# Mutating a minibinder against oxidized purine nucleoside triphosphate hydrolase

The target is a bacterial oxidized purine nucleoside triphosphate hydrolase.

Target sequence: MDDAIRNRNVDYRGCPDKIDWSTWDPNMHATLLFILRGKKVLLIHKKTGLGAGKVNAPGGKIEEGETAEQAAIREVREEVKIEVDSPTEMGILRFQFVDDECLALHCTVFCASKFQGNPSKTTEAEPFWCSFDEIPYDQMWADDAFWIPGMLSGKKFDGEFVFDGELMLWSNLRWR

Starting binder sequence: MSEEAKKLKEEFSKEFQEASEEVEKHNDEDSIEQLEQFKNLFENAMSLGLEKAIAHILKVFKFMYALYLASQ

Computed backbone of the complex, before any changes:
């Protein structure tokens, strides 16, 4: 039995006291890498994995022996066929899912404006350039609208979010 | 400011005022902090003119306020 979520109904008020983030232990580490060109950002229609069917940035799990930066660069290469140079870490997001899988996800978010190549469709993702004011948050995870606007204006951040499936039950976002 | 952004600002102001009054009745400091975070998020998206972000933040706010009311 997953003791971390047994009081979920009591915790729907978004109380951080029910998840002690200071002792929180992720069971998955992932990255996102937002590639910027002028006033546009590269997004993908995600075809596989967590969030398949949604819009997101390129990204994925960190593999054994990789840094978060190395994983972010590799995932962009694999998913959309471009080579990114010198990404900047913009924030850390921590997601606790309280549905049946108990996923505890630590995500490192990067931005980059230096890259080589043109984005190409793959079996994992269909890329598109998107103007900042056209980002389709209604097709994205609920937390994205909280931090993407500030990140695109240059702000760094840390956040914690609790999800029941796709429903965001609680959030805490801080700007650095 | 566009008409859509203006409508969203008016709706958020109304919803936020209602939520603030309700949360203050219960003197729930954690909920007061959550309200302040939403206000800051909304204002930031407004200052950047990002109508889709504004609309989505409002949608999430209304959902989470409904959860708060159900828990009272």
């Amino acid at each position: 039995m997953d003791d971390a979520i047994r009081n979920r109904n009591v915790d729907y008020r978004g109380c951080p006291d029910k998840i002690d983030w200071s002792t929180w232990d992720p069971n998955m580490h992932a990255t996102l890498l937002f590639i910027l060109r002028g006033k546009k950002v590269l997004l993908i229609h995600k075809k596989t994995g967590l969030g398949a069917g949604k819009v997101n940035a390129p990204g994925g799990k960190i593999e054994e022996g990789e840094t978060a930066e190395q994983a972010a660069i590799r995932e962009v290469r694999e998913e959309v066929k471009i080579e990114v140079d010198s990404p900047t870490e913009m924030g850390i997001l921590r997601f606790q899912f309280v549905d049946d899988e108990c996923l505890a996800l630590h995500c490192t978010v990067f931005c980059a404006s230096k890259f080589q190549g043109n984005p190409s469709k793959t079996t994992e993702a269909e890329p598109f350039w998107c103007s900042f004011d056209e980002i389709p948050y209604d097709q994205m995870w609920a937390d994205d609208a909280f931090w993407i606007p500030g990140m695109l204006s240059g702000k760094k951040f840390d956040g914690e979010f609790v999800f029941d499936g796709e429903l965001m039950l609680w959030s805490n976002l801080r700007w650095r | 400011m566009s008409e859509e952004a203006k409508k969203l600002k008016e709706e958020f102001s109304k919803e936020f005022q209602e939520a603030s009054e309700e949360v203050e009745k219960h003197n729930d400091e954690d909920s007061i902090e959550q309200l302040e975070q939403f206000k800051n998020l909304f204002e930031n998206a407004m200052s950047l003119g990002l109508e889709k972000a504004i609309a989505h933040i409002l949608k999430v706010f209304k959902f989470m306020y409904a959860l708060y009311l159900a828990s009272q």

Every structure and binding effect described here is predicted by computation, not measured.

## Trial 1: D30→F, L50→N, H56→Q

With D30→F, L50→N and H56→Q, the binder is predicted to bind more tightly and becomes the incumbent. In its second helix, D30 sits near the like-charged target D17, whereas F30 rests against target D17 and W170. Loop residue N50 makes lighter contact than the leucine, and Q56 in the third helix keeps target Y137 and A145 but loses A142. Relief of charge repulsion is a plausible contributor, though no mutation is tested alone.

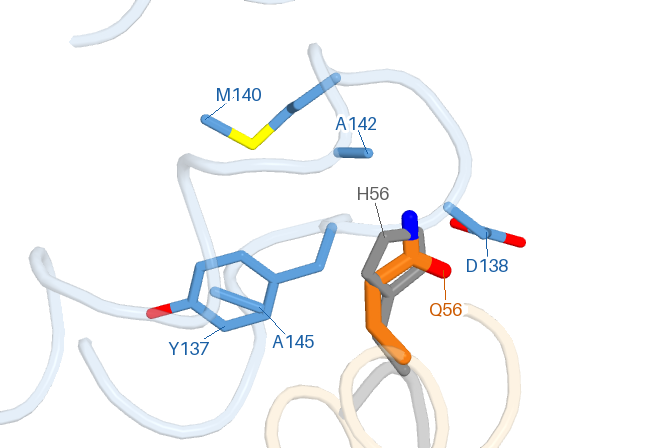
H56→Q near target Y137, A142 and A145, with the old side chain gray, the new one orange and target residues blue. The close-ups each come from a single predicted structure, whose polar contacts are dashed; the text follows the consensus of the predictions, so the two can differ.

## Trial 2: L48→S, I57→F

The pair L48→S and I57→F ranks far lower than the incumbent, and the complex cannot be modelled reliably. In the incumbent, L48 lies against target P149, and I57 against target A145 and F146. Serine offers less nonpolar surface and phenylalanine needs more room, so either could spoil the fit.

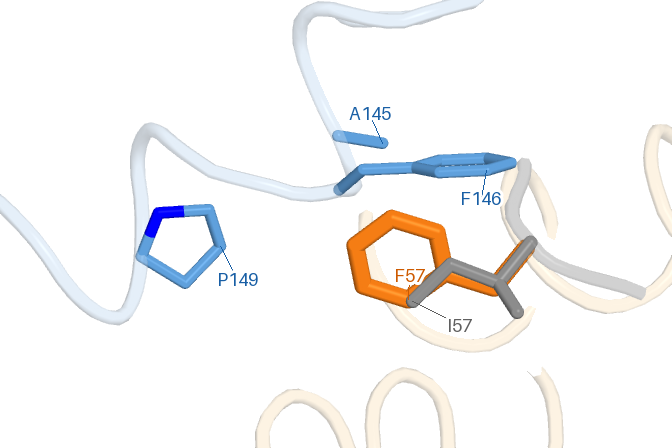
I57→F overlaid on the earlier design's pose, beside target A145, F146 and P149.

## Trial 3: Q37→R, L48→M, A53→L

Combining Q37→R, L48→M and A53→L gives a much poorer predicted binder, with no dependable binding arrangement. The incumbent's Q37 hydrogen-bonds to the backbone of target L173, L48 meets target P149, and A53 sits against target Y137. Longer side chains may crowd these sites, but the responsible mutation is unknown.

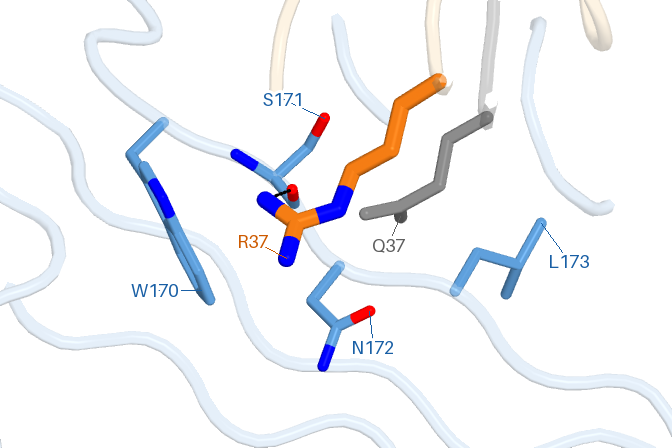
Q37→R beside target S171, N172 and L173.

## Trial 4: G49→Y, M64→Q

G49→Y with M64→Q leaves the ranking about level, so the incumbent stays. Binder loop position 49 makes no lasting target contact either way. In the third helix, M64 lies against target M168 and W170, while Q64 hydrogen-bonds to the M168 backbone and touches L169 and W170. The new bond may offset the lost nonpolar surface.

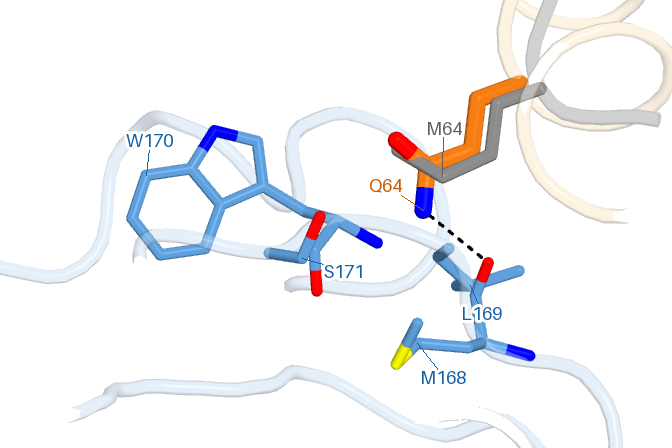
M64→Q beside target M168, L169 and W170.

## Trial 5: N44→L, Y68→W

N44→L and Y68→W come out ahead in the prediction, and both are carried forward. In the binder's second helix, N44 hydrogen-bonds to target K155, whereas L44 leans on target W175. Covering an indole ring with leucine may be worth more than an exposed hydrogen bond. Binder position 68 has no persistent target contact before or after, although an indirect contribution remains possible.

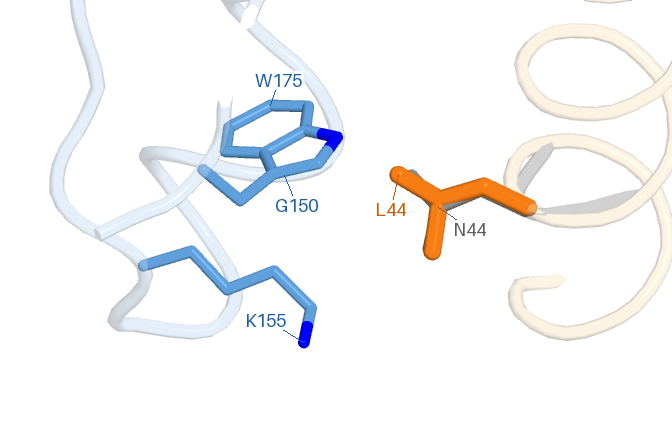
N44→L near target G150, K155 and W175.

## Trial 6: Q37→M, L44→V

The variant with Q37→M and L44→V is predicted to bind more weakly and is set aside. Binder M37 lies along target S171, N172 and L173, but cannot make glutamine's backbone hydrogen bond. The shorter V44 only grazes target W175. A new bond from binder N40 to W175 apparently does not compensate.

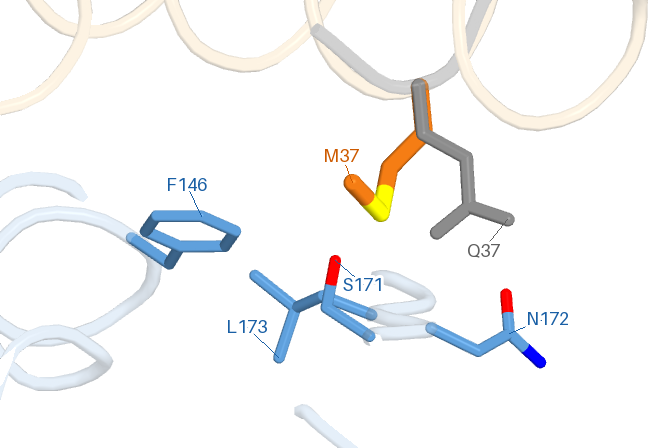
Q37→M near target S171, N172 and L173.

## Trial 7: Q37→N, L48→I

Together, Q37→N and L48→I are computed to be unfavorable. Binder I48 keeps the contact with target P149, while N37 merely brushes target S171 and N172 and loses the bond to L173. Asparagine has the same amide as glutamine on a shorter arm, which suggests that reach matters, though the isoleucine could also contribute.

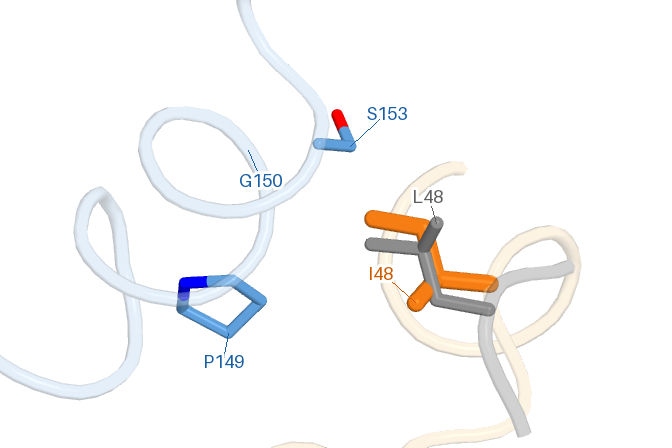
L48→I beside target P149, G150 and S153.

## Trial 8: V60→W, F63→K

V60→W and F63→K yield a better predicted binder, which becomes the incumbent. In the third helix, V60 touches only target F146, but W60 spans A142, F146, L167 and M168. Binder K63 gives up the phenylalanine's contact with target L167, which binder L67 now also touches. The broad indole probably fills this nonpolar patch better, although its effect is not separated from the lysine's.

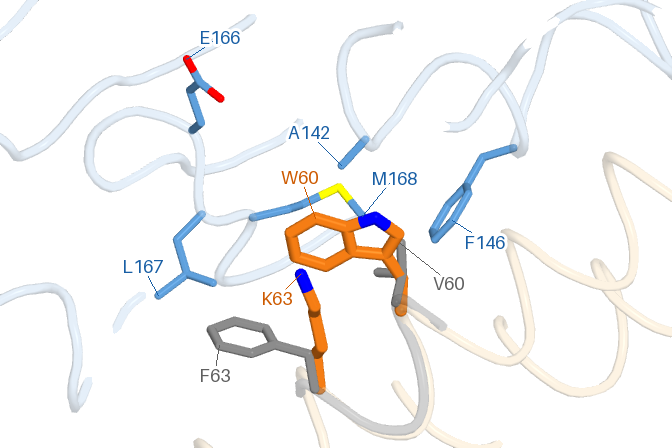
V60→W and F63→K near target A142, F146, E166, L167 and M168.

## Trial 9: G49→Y, M64→Q

On the current incumbent, G49→Y and M64→Q rank lower and are not kept. Binder Y49 skims target D133, and Q64 loses methionine's contacts with target M168 and W170 without gaining a hydrogen bond. The binder shifts, with N50 bonding to the target backbone at F132 and D133 while F38 leaves target F146. This pair is neutral in trial 4, so its effect depends on the surrounding sequence.

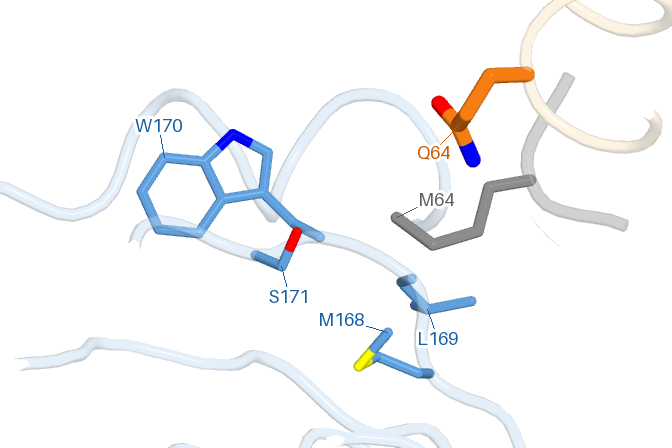
M64→Q with target M168, L169, W170 and S171.

## Trial 10: S13→A, F38→A, L41→A

S13→A, F38→A and L41→A make little difference to predicted binding, and the incumbent stands. Position 13, in the binder's first helix, has no regular target contact. Binder A38 loses target F146, while A41 still touches it. New hydrogen bonds, from binder Q34 to target S171 and binder W60 to the target M168 backbone, may balance the loss.

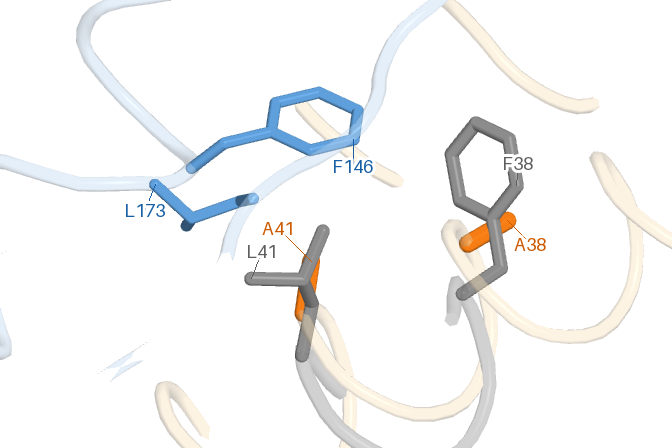
L41→A and F38→A near target F146 and L173.

## Trial 11: F38→A, G49→Y

F38→A paired with G49→Y comes out behind in the prediction. Binder A38 again loses target F146, and Y49 finds no stable partner. Binder W60 gains a backbone bond to target M168 but leaves A142 and L167. Since F38→A is tolerated in trial 10, the missing ring alone is an incomplete explanation.

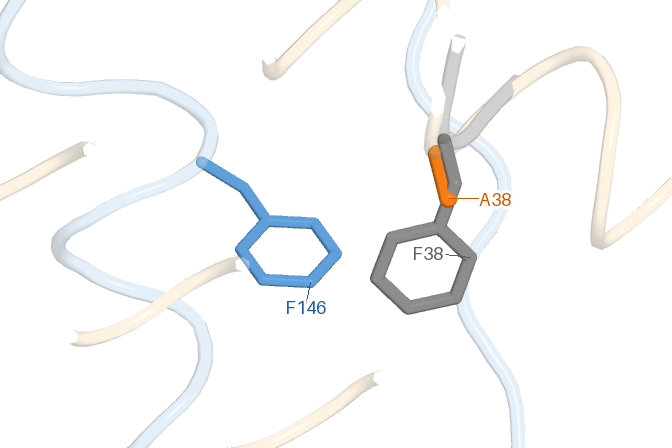
F38→A beside target F146.

## Trial 12: G49→Y, M64→Q, L69→K

With G49→Y, M64→Q and L69→K, the design is predicted to bind far more weakly. Binder Y49 and Q64 make only glancing contact with the target, and the binder moves, pulling F30 off target P16, D17 and W170. The drop exceeds that of trial 9, implicating L69→K in this background. Neither residue at 69 engages the target, so the cost may lie in the binder's own fold.

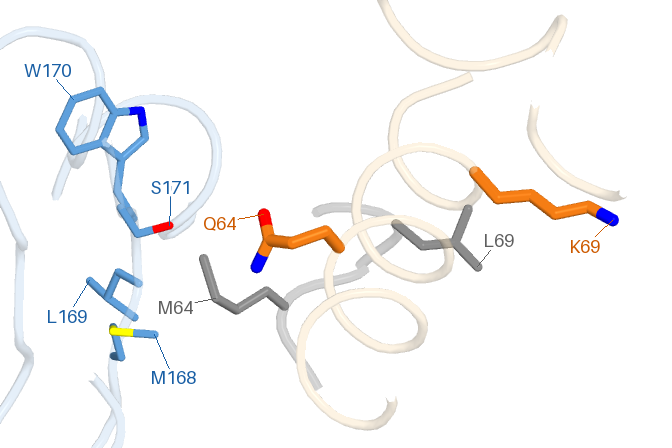
M64→Q and L69→K with target M168, L169, W170 and S171.

## Trial 13: F12→L, M64→Q

F12→L and M64→Q rank far below the incumbent. Binder Q64 loses target M168 and W170, and the binder again slides, detaching F30. Position 12, in the first helix, has no sustained target contact, so any effect there is presumably indirect. The shift occurs without Y49, pointing to M64→Q as a possible common cause.

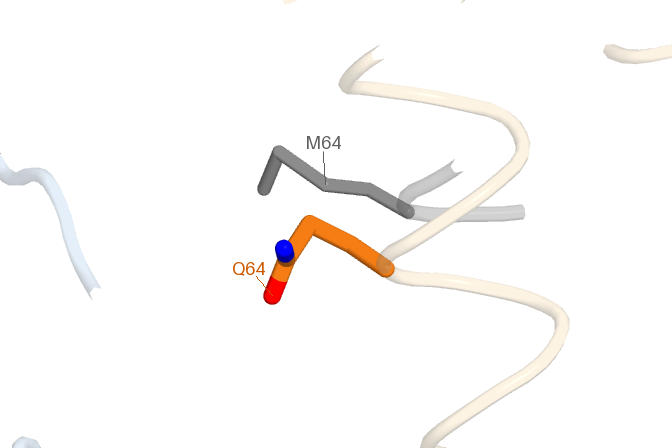
M64→Q with the old binder overlaid on the new pose and no target residue close enough to draw.

## Trial 14: K25→A, G49→Y

The mutations K25→A and G49→Y make a poorer predicted binder. Position 25, in the binder's first helix, does not engage the target, Y49 just reaches target D133, and binder F30 loses target P16. These small contact changes do not clearly explain the result.

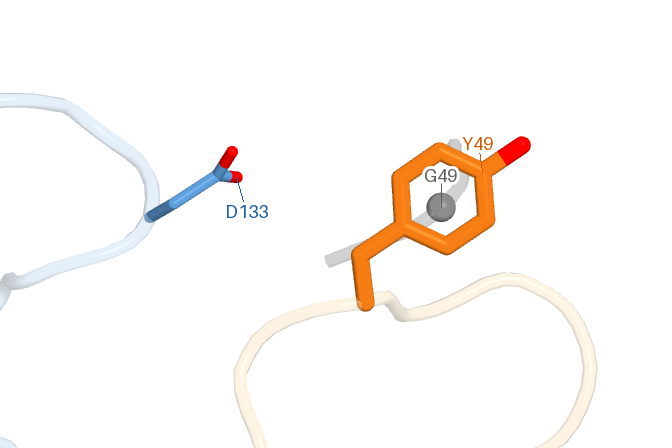
G49→Y beside target D133.

## Trial 15: Q37→S, I57→K

Q37→S with I57→K is computed to be strongly unfavorable, and the binder's placement becomes uncertain. Serine is probably too short to reproduce the bond from binder Q37 to target L173. Lysine at binder position 57 would bring a charge against the nonpolar target A145 and F146.

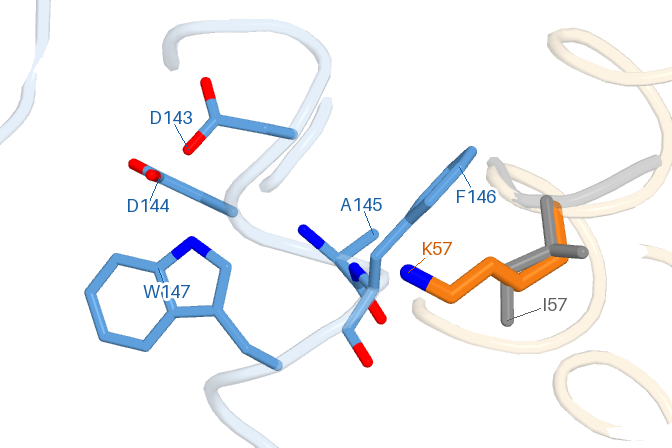
I57→K overlaid on the earlier design's pose, near target D144, A145 and F146.

## Trial 16: F30→R, L48→V

After F30→R and L48→V, the design ranks about the same, and the incumbent is retained. Binder R30 trades the ring's contacts with target P16, D17 and W170 for a hydrogen bond to the D17 backbone. Binder V48 keeps target P149 but loses S153. Position 30 thus seems to accept a positive residue as well as an aromatic one.

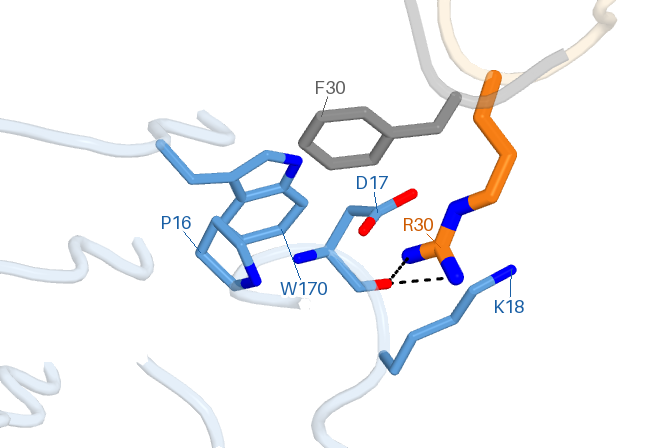
F30→R near target P16, D17 and W170.

## Trial 17: F30→M, I57→E

F30→M and I57→E fall far behind in the prediction, giving no trustworthy model of the complex. Methionine removes the binder's ring beside target P16 and W170, and glutamate would place a charge against target A145 and F146. Given the tolerance for R30, position 57 is the likelier cause.

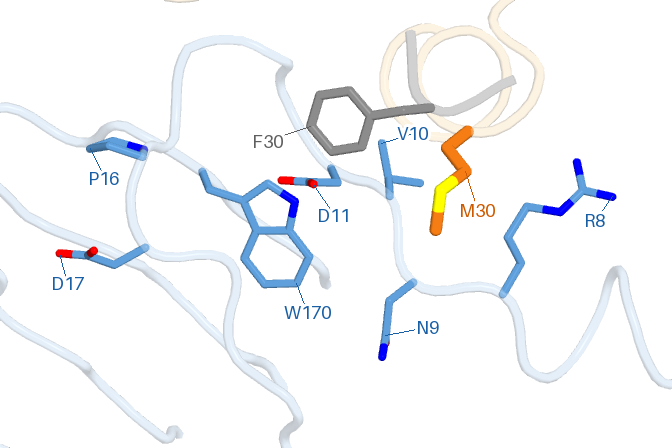
F30→M near target P16, D17 and W170.

## Trial 18: F38→A, G49→Y, M64→Q

The combination of F38→A, G49→Y and M64→Q is a much poorer predicted binder. Binder A38 loses target F146, Y49 holds no contact, and Q64 exchanges target M168 and W170 for a backbone bond to L169. The result is worse than in either trial 9 or trial 11, so F38→A and M64→Q each add a cost in this setting.

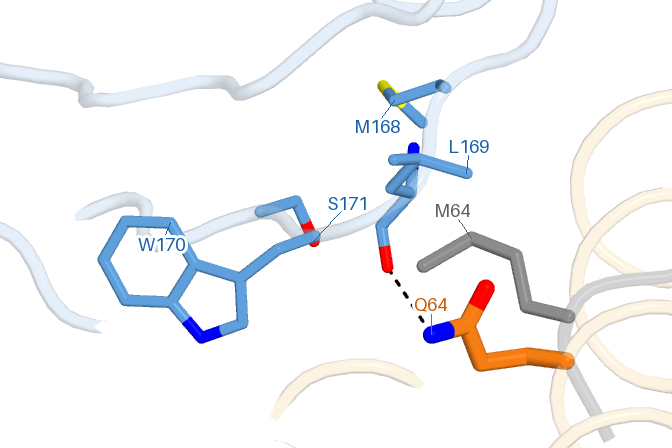
M64→Q alongside target M168, L169, W170 and S171.

## The resulting design

The best design is the incumbent from trial 8, carrying D30→F, N44→L, L50→N, H56→Q, V60→W, F63→K and Y68→W. It ranks far higher than the start, and its interface is predicted with confidence.

Final binder sequence: MSEEAKKLKEEFSKEFQEASEEVEKHNDEFSIEQLEQFKNLFELAMSLGNEKAIAQILKWFKKMYALWLASQ

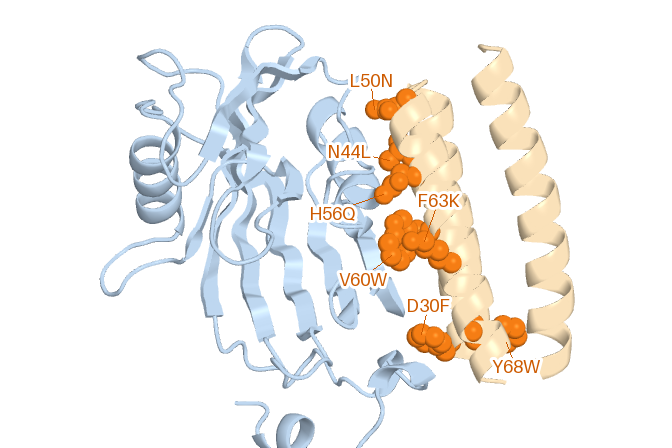
The whole final complex, with the target pale blue, the binder pale orange and side chains that differ from the start as orange spheres.

## What this target wants from a binder

The predictions favor a nonpolar center around target F146, covered by binder F38, L41, I57 and W60. Position 60 suits a large aromatic residue that also reaches target A142, L167 and M168. Position 57 is best left as isoleucine, since every variant with an aromatic or charged replacement ranks far lower, albeit alongside other mutations. Alanines at 38 and 41 are tolerated in one combination, but A38 is costly in others.

Around this center, the predictions favor binder M64 against target M168 and W170, L44 against target W175, and leucine or perhaps valine at 48 against target P149. Binder Q34 and Q37 supply hydrogen bonds to the target backbone at S171 and L173, and no variant replacing Q37 matches the incumbent. Binder A53 and Q56 meet target Y137, while position 30 accommodates phenylalanine or arginine beside target D17.

The predictions argue against an acidic residue near target D17, a charge at binder position 57, and glutamine at 64 in the later, W60-containing design. Tyrosine at 49 brings no evident benefit, and binder residues outside the interface, such as L69, should not be assumed free to change.